# Mutational analysis of a minibinder against a Caulobacteraceae nuclease

The target was a nuclease from Caulobacteraceae.

Target sequence: MVGALALMSFAGAAHAQSVCQGSAPSVGVEIHGPVLQVLDSERLCVALGATPDQWVEVRLAPEPLQKTSAYPANRGSLMAVAFAQNITCKIVGAEGGLPVATCKVDDQSVRALTRQPAAYTAGQAWR

Starting binder sequence: MSKEELLEKARKNFEKRMEKATEIMKKLMKEGGADPAVVAELVKKEEEEFEEVYEEQMEEILQ

Modelled complex:
């Protein structure tokens, strides 16, 4: 009966504080692991091991295309694709102290998956 | 390909993802590098937000 009183108590979490403490890998390195946290529409925390210094934050590499104004640039699309999934990311650069990576889930580009409509993401792409 | 089939696939996928998130939490707490309270709170917060995403996707599918 009881049990769900605490949901509104998260007012202090207005930010996406990263739990990742790992060092940025070099360009060319591939990392693998589950996604523990999706910080915004472009940033992920990937666990390479059991301790926070093995959790690496990456920023998704931008599309070479122009900024398409129609995309709801939101964390939710990235969560739908990546949260709690084993992800593979290849580091292709660095920006603002973060490694910039191209990432795949089940051999499918994360960027491409986040651009699909919800019907596709919910029912098809997550096998 | 019906909406009913799509909604059922989405529900199964959501349940699978929640199971994966729970398994990740248990593994991190068992293997011990982080404070278990920090891990539990992180995973709880992320799971709640993921459930909200699932609900939004269901609404979009029904449109």
């Amino acid at each position: 009966m009881v049990g769900a009183l605490a949901l509104m108590s998260f007012a202090g979490a207005a930010h996406a504080q990263s739990v990742c403490q790992g060092s940025a890998p070099s360009v060319g390195v591939e990392i693998h692991g589950p996604v523990l946290q999706v910080l915004d529409s472009e940033r992920l925390c990937v666990a390479l091991g059991a301790t926070p210094d093995q959790w690496v934050e990456v920023r998704l590499a931008p599309e070479p295309l122009q900024k398409t104004s129609a995309y709801p640039a939101n964390r939710g699309s990235l969560m739908a694709v990546a949260f709690a999934q084993n992800i593979t990311c290849k580091i292709v650069g660095a920006e603002g102290g973060l490694p910039v990576a191209t990432c795949k889930v089940d051999d499918q580009s994360v960027r491409a998956l986040t651009r699909q409509p919800a019907a596709y993401t919910a029912g098809q792409a997550w096998r | 390909m019906s909406k009913e089939e799509l909604l059922e696939k989405a529900r199964k996928n959501f349940e699978k993802r929640m199971e994966k998130a729970t398994e990740i939490m248990k593994k991190l707490m068992k293997e011990g590098g982080a404070d278990p309270a920090v891990v539990a709170e992180l995973v709880k917060k992320e799971e709640e937000e993921f459930e909200e995403v699932y609900e939004e996707q269901m609404e979009e599918i029904l449109q």

All structures were computed models, and all binding outcomes were predictions rather than measurements.

## 1. Leu28Tyr/Glu41Lys

With Leu28Tyr/Glu41Lys, predicted binding was essentially unaffected. In binder helix 1, Tyr28 kept leucine's contacts with target Leu36 and Ala50 and also reached Ala47, Gly49 and Trp55. Losses elsewhere, including binder Ile24 against target Ala84, may have offset this gain. Position 41, in helix 2, made no lasting contact with either side chain. The starting design remained the running best.

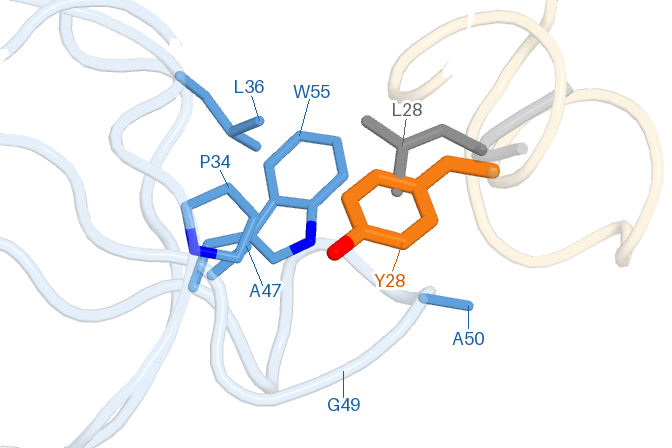
Leu28Tyr, with the old side chain in gray, the new in orange, and target residues including Leu36, Ala50 and Trp55 in blue. These views use one predicted model apiece and draw its polar contacts as dashes; the description keeps to bonds found in a majority of the models.

## 2. Lys45Ala

When introduced into this binder, Lys45Ala had little effect on predicted binding. Neither residue at this helix 2 position engaged the target steadily, and the mutation was not kept.

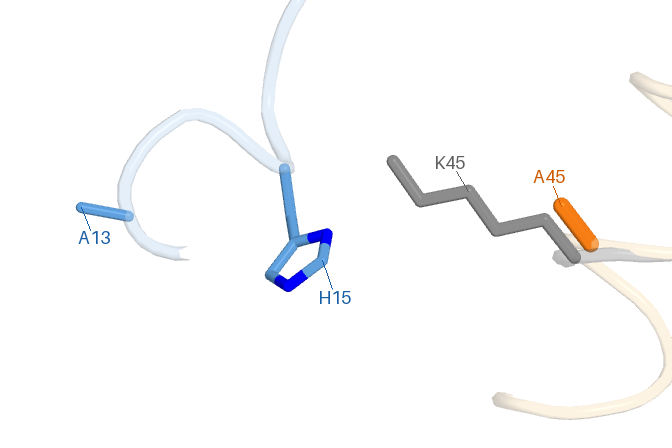
Lys45Ala with target Ala13 and His15.

## 3. Lys9Trp/Gly33Tyr

Swapping in Lys9Trp/Gly33Tyr left a far weaker predicted binder. Lys9, in helix 1, had rested against target Gly123, while the binder's loop residue Gly33 had only grazed target Ala50 and Thr51. The candidate could not be placed reliably on the target, so its contacts offered no explanation. It was discarded.

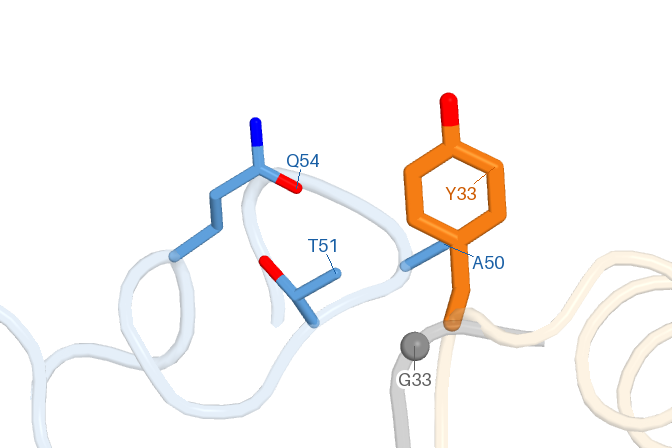
Gly33Tyr, overlaid on the earlier design's pose, with target Ala50, Thr51 and Gln54.

## 4. Glu46Gln/Glu49Asp

For Glu46Gln/Glu49Asp, the computed binding outlook was positive. In helix 2, Gln46 gave up glutamate's salt bridge to target Arg75 but hydrogen-bonded to the backbone of target Leu36 and stayed against Phe83. Unlike a carboxylate, an amide can donate a hydrogen bond, which may suit this site. The shorter Asp49 preserved its position's salt bridge to target Arg75 and contact with Met79, and now also packed against Arg75. This candidate became the running best.

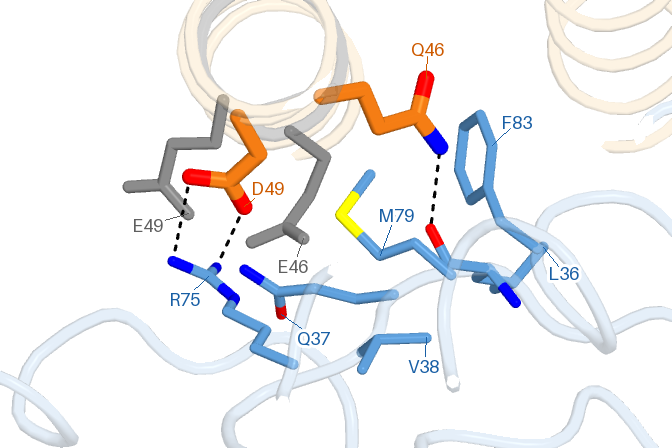
Glu46Gln/Glu49Asp with target Leu36, Arg75, Met79 and Phe83.

## 5. Asp49Glu/Val53Ile

With Asp49Glu/Val53Ile, predicted binding suffered greatly. Glu49 retained the salt bridge to target Arg75 but no longer lay against Arg75 and Met79. One turn along helix 2, Ile53 kept valine's contact with target Gly76 but lost Trp126. The larger side chains may have fitted this close approach poorly, and neither was kept.

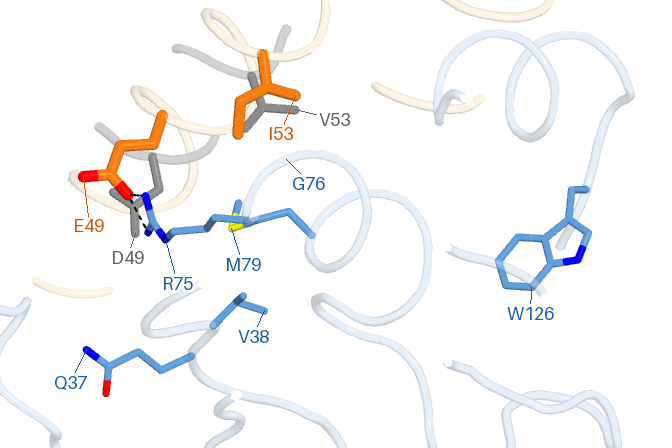
Asp49Glu/Val53Ile with target Arg75, Gly76, Met79 and Trp126.

## 6. Leu28Phe/Gln57Ile

Introduced together, Leu28Phe/Gln57Ile improved predicted binding. Where Leu28 had touched target Leu36 and Trp55, Phe28 also covered Ala47, Gly49 and Ala50, a largely nonpolar patch plausibly suited to a broad ring. In helix 2, Ile57 traded glutamine's hydrogen bonds to target Gly76 and Trp126 for nonpolar contact with Ala119. Tyr28 had covered the same patch as Phe28 without a net benefit, and neither mutation could be credited alone. Both entered the running best.

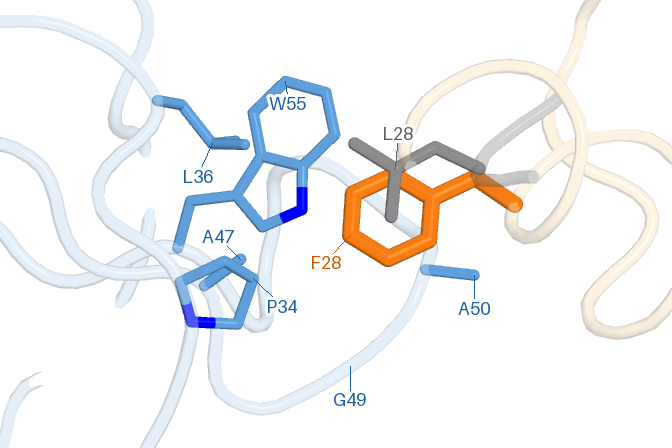
Leu28Phe with target Leu36, Ala47, Gly49, Ala50 and Trp55.

## 7. Asn13Asp/Arg17Lys

Substituting Asn13Asp/Arg17Lys in helix 1 gave a weaker predicted binder. Arg17 had hydrogen-bonded to the backbone of target Met79, Ala80 and Phe83, while Asn13 had brushed target Ala122. Both replacements instead lay against target Trp126, and the binder shifted. Lysine kept the charge but probably could not reproduce the bonding of arginine's forked guanidinium group. The pair was dropped.

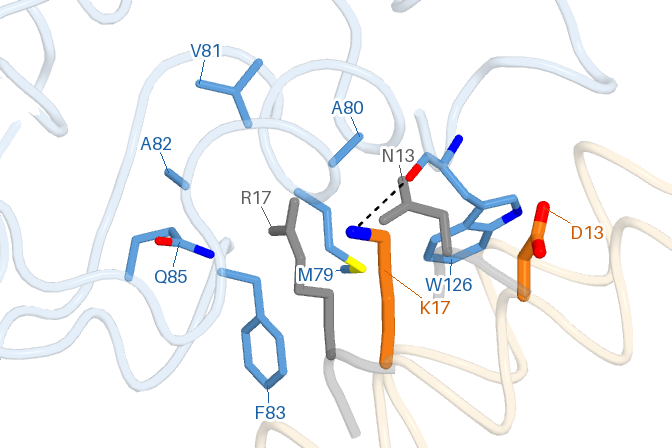
Asn13Asp/Arg17Lys with target Met79, Ala80, Phe83 and Trp126.

## 8. Lys9Ala

For Lys9Ala, the predicted binding outlook was strongly negative. Alanine lost lysine's contact with target Gly123, and the distant binder Val38 parted from target Pro52. Lysine's reach apparently mattered, although these small changes did not fully explain so large a decline. Lys9 was retained.

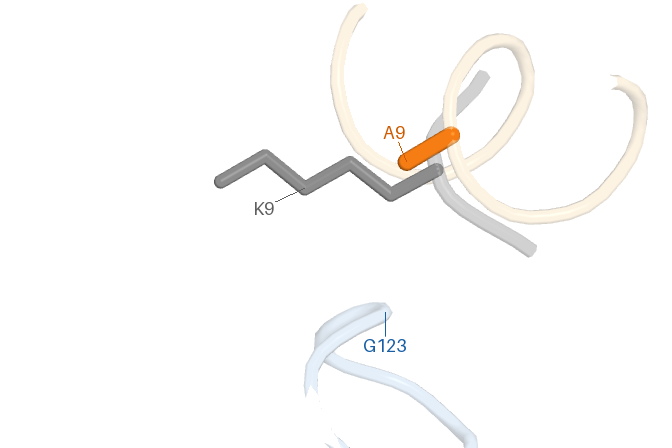
Lys9Ala with target Gly123.

## 9. Phe28Leu/Leu42Glu

In the case of Phe28Leu/Leu42Glu, modelled binding suffered severely. Leu28 lost the ring's contacts with target Ala47, Gly49 and Trp55. In helix 2, Leu42 had nestled among target Val19, Leu36 and Trp55, whereas Glu42 scarcely reached Val19. A carboxylate was probably ill suited to that hydrophobic surface, though its effect was not isolated. The running best was unchanged.

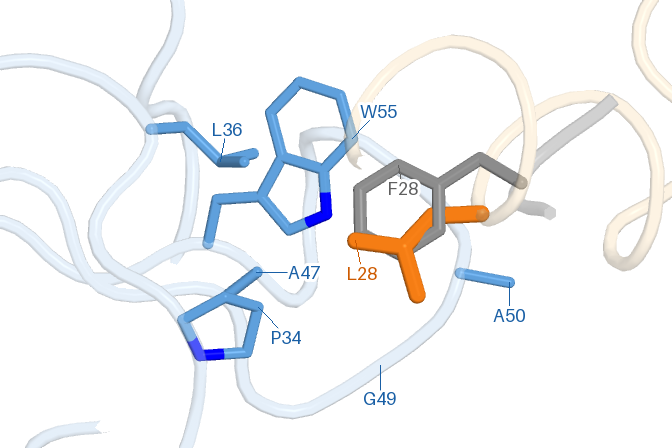
Phe28Leu with target Leu36, Ala47, Gly49, Ala50 and Trp55.

## 10. Glu47Met

When introduced into helix 2, Glu47Met improved predicted binding. Neither side chain touched the target consistently, so direct contacts did not explain the gain. Methionine was carried forward in the new running best.

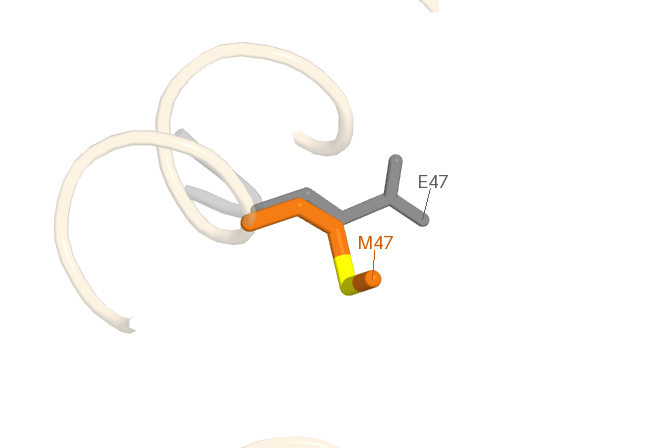
Glu47Met, with no target residue near enough to be drawn.

## 11. Phe14His/Phe50Met

Swapping in Phe14His/Phe50Met left an about equally good predicted binder. In helix 1, His14 lost phenylalanine's contacts with target Met79, Ala80 and Ala122. In helix 2, Met50 settled against target Met79, Ala80 and Phe83, where Phe50 had only skimmed Met79. One mutation may have compensated for the other on this shared surface. Neither was adopted.

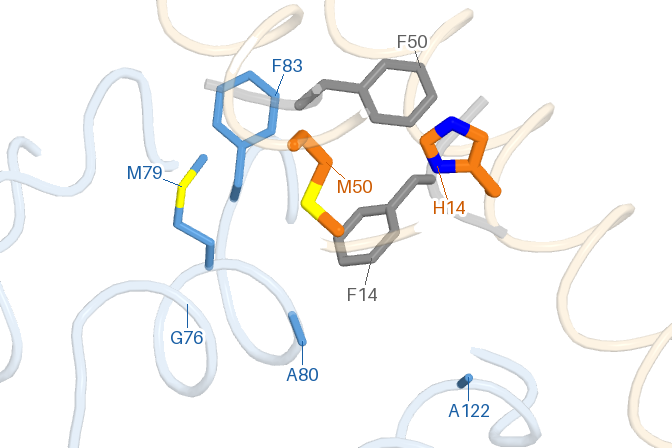
Phe14His/Phe50Met with target Met79, Ala80, Phe83 and Ala122.

## 12. Asp49Glu

For Asp49Glu alone, the computed binding outlook was negative. The salt bridge to target Arg75 survived, but the hydrogen bond to target Gln37 and the packing against Arg75 and Met79 disappeared. Since the charge was unchanged, aspartate's shorter length probably gave the better fit. Asp49 stayed.

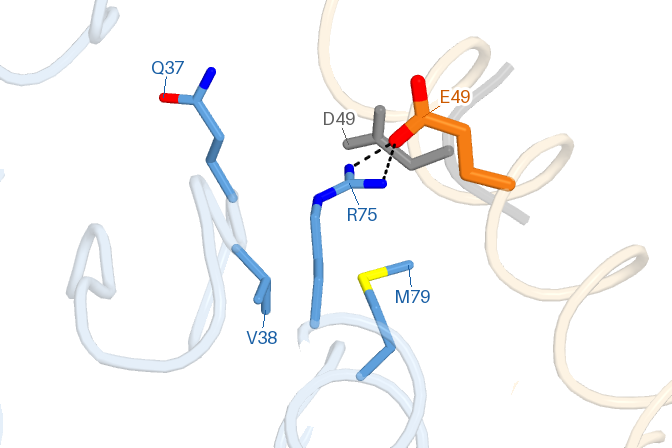
Asp49Glu with target Gln37, Val38, Arg75 and Met79.

## 13. Ala21Glu/Gln46Met

With Ala21Glu/Gln46Met, predicted binding fell sharply. Met46 still touched target Phe83 but lost the hydrogen bond to the Leu36 backbone. In helix 1, Glu21 placed a charged side chain against target Phe83 and Ala84, where alanine had met only Phe83. Either change could have prompted the accompanying shift of the binder, and both were discarded.

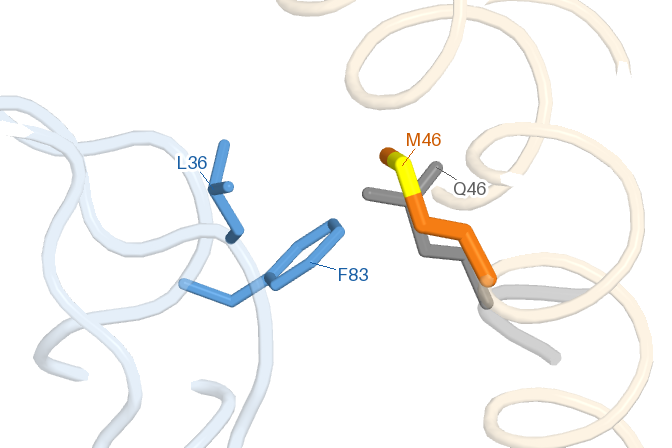
Gln46Met with target Leu36 and Phe83.

## 14. Arg17Phe/Glu60Tyr

When introduced into the running best, Arg17Phe/Glu60Tyr greatly impaired predicted binding. Phe17 lay against target Met79, Phe83 and Trp126 but could not replace arginine's hydrogen bonds to the Ala80 and Phe83 backbone. Position 60, in helix 2, had only marginal contact before and after, making the loss of arginine the likelier cause. The candidate was set aside.

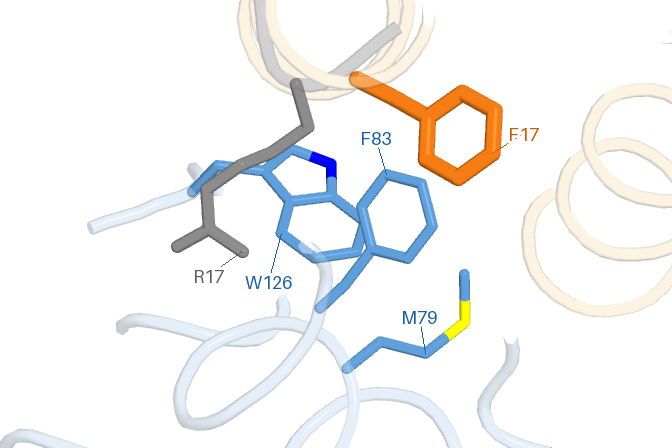
Arg17Phe, with the old binder overlaid on the new pose, beside target Met79, Phe83 and Trp126.

## 15. Lys16Trp/Phe28Leu

Substituting Lys16Trp/Phe28Leu produced a weaker predicted binder. In helix 1, Trp16 only brushed target Gln85, where lysine had made no lasting contact. Leu28 again lost target Ala47 and Gly49, and the binder moved. This was consistent with a preference for Phe28, without isolating it. Neither mutation was kept.

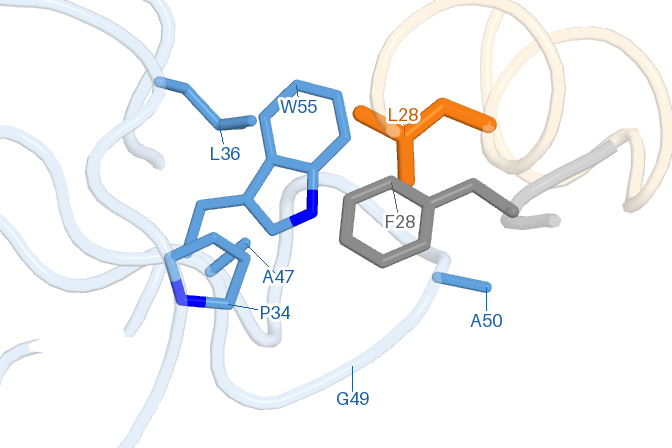
Phe28Leu with target Leu36, Ala47, Gly49, Ala50 and Trp55.

## 16. Ile57Phe

For Ile57Phe, the modelled binding outlook was strongly negative. Isoleucine had contacted target Ala118 and Ala119, whereas phenylalanine sat on Ala119 and Ala122. Binder Ala10 and Ile61 lost their respective contacts with target Ala122 and Ala119, suggesting that the ring crowded out its neighbours. Ile57 was retained.

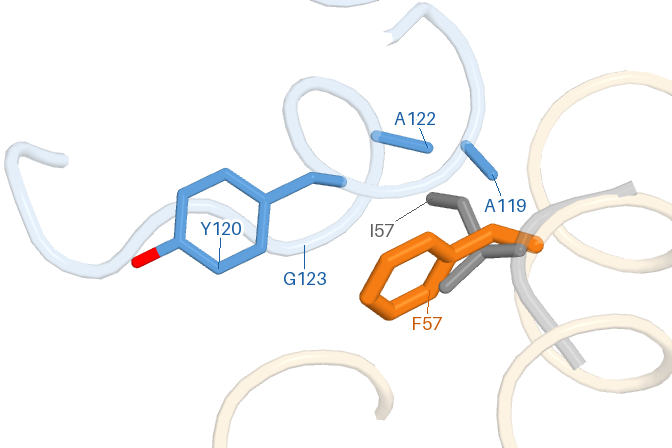
Ile57Phe, with the old binder overlaid on the new pose, beside target Ala119, Tyr120, Ala122 and Gly123.

## 17. Phe14Pro/Val38Ala

With Phe14Pro/Val38Ala, predicted binding suffered greatly. Pro14 lost the contacts with target Met79, Ala80 and Ala122, while Ala38, in helix 2, lost valine's contact with target Trp55. Proline lacks a backbone amide hydrogen and may also have distorted helix 1. The running best was unchanged.

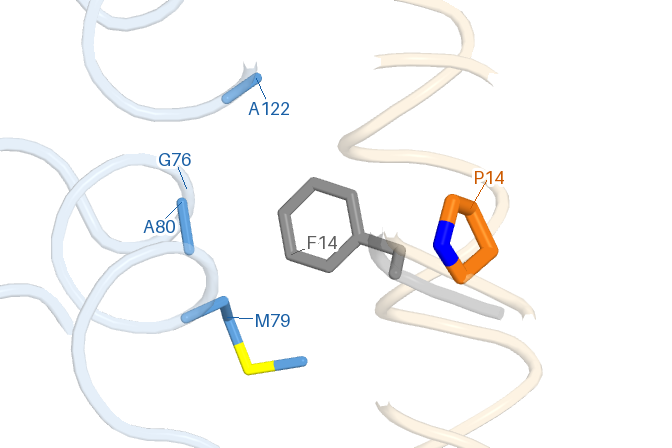
Phe14Pro with target Gly76, Met79, Ala80 and Ala122.

## 18. Phe14Tyr/Asp49Glu

Introduced together, Phe14Tyr/Asp49Glu severely impaired predicted binding. Tyr14 held none of phenylalanine's contacts, and Glu49 again kept only the salt bridge to target Arg75. The decline exceeded that of Asp49Glu alone, suggesting an added cost from tyrosine, perhaps because its hydroxyl fitted the nonpolar site poorly. The pair was discarded.

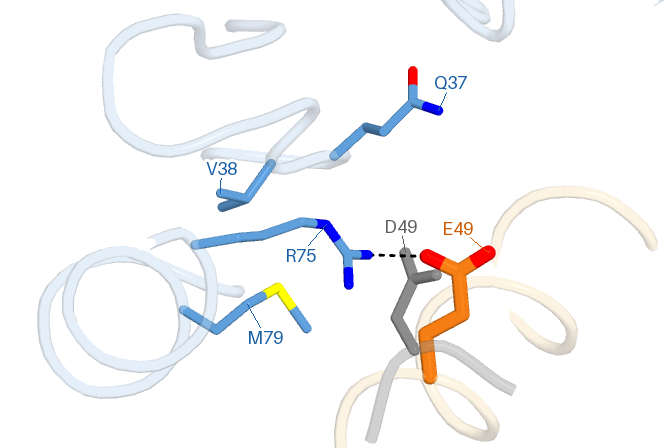
Asp49Glu with target Gln37, Val38, Arg75 and Met79.

## Final design and target preferences

The overall best was candidate 10, which carried Leu28Phe/Glu46Gln/Glu47Met/Glu49Asp/Gln57Ile. It was predicted to bind far better than the starting design, and its interface was modelled with confidence.

Final binder sequence: MSKEELLEKARKNFEKRMEKATEIMKKFMKEGGADPAVVAELVKKQMEDFEEVYEEIMEEILQ

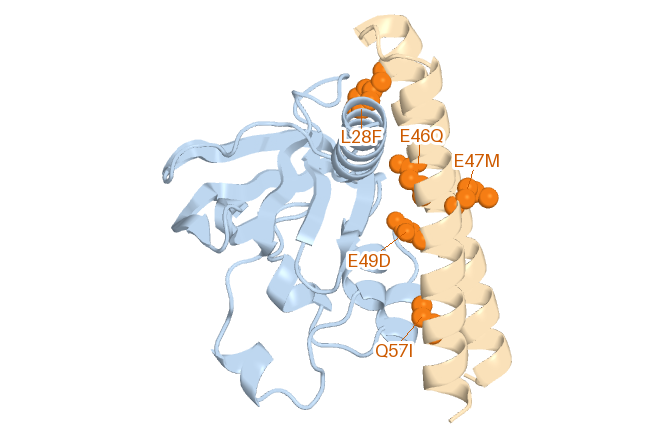
The final complex, with the target in pale blue, the binder in pale orange, and side chains that differ from the start as orange spheres.

The predictions favored nonpolar side chains sized to each patch of the target. Binder Phe28, Val38 and Leu42 covered the region around target Leu36 and Trp55, binder Phe14 met target Met79, Ala80 and Ala122, and binder Ile57 fitted against target Ala118 and Ala119. Binder Ala21 sat against target Phe83. Much of this evidence came from paired mutations, and the benefit of binder Met47 remained unexplained.

Among polar residues, the predictions favored particular shapes as well as charges: Arg17 to bond to the target backbone at Ala80 and Phe83, Gln46 to bond to the target backbone at Leu36, a short Asp49 beside target Arg75, and a long Lys9 reaching target Gly123. They disfavored binder Ala9, Glu49 and Phe57 individually. In combination with other mutations, they also disfavored replacing Arg17, returning to Leu28, placing glutamate at position 21 or 42, and placing proline or tyrosine at position 14.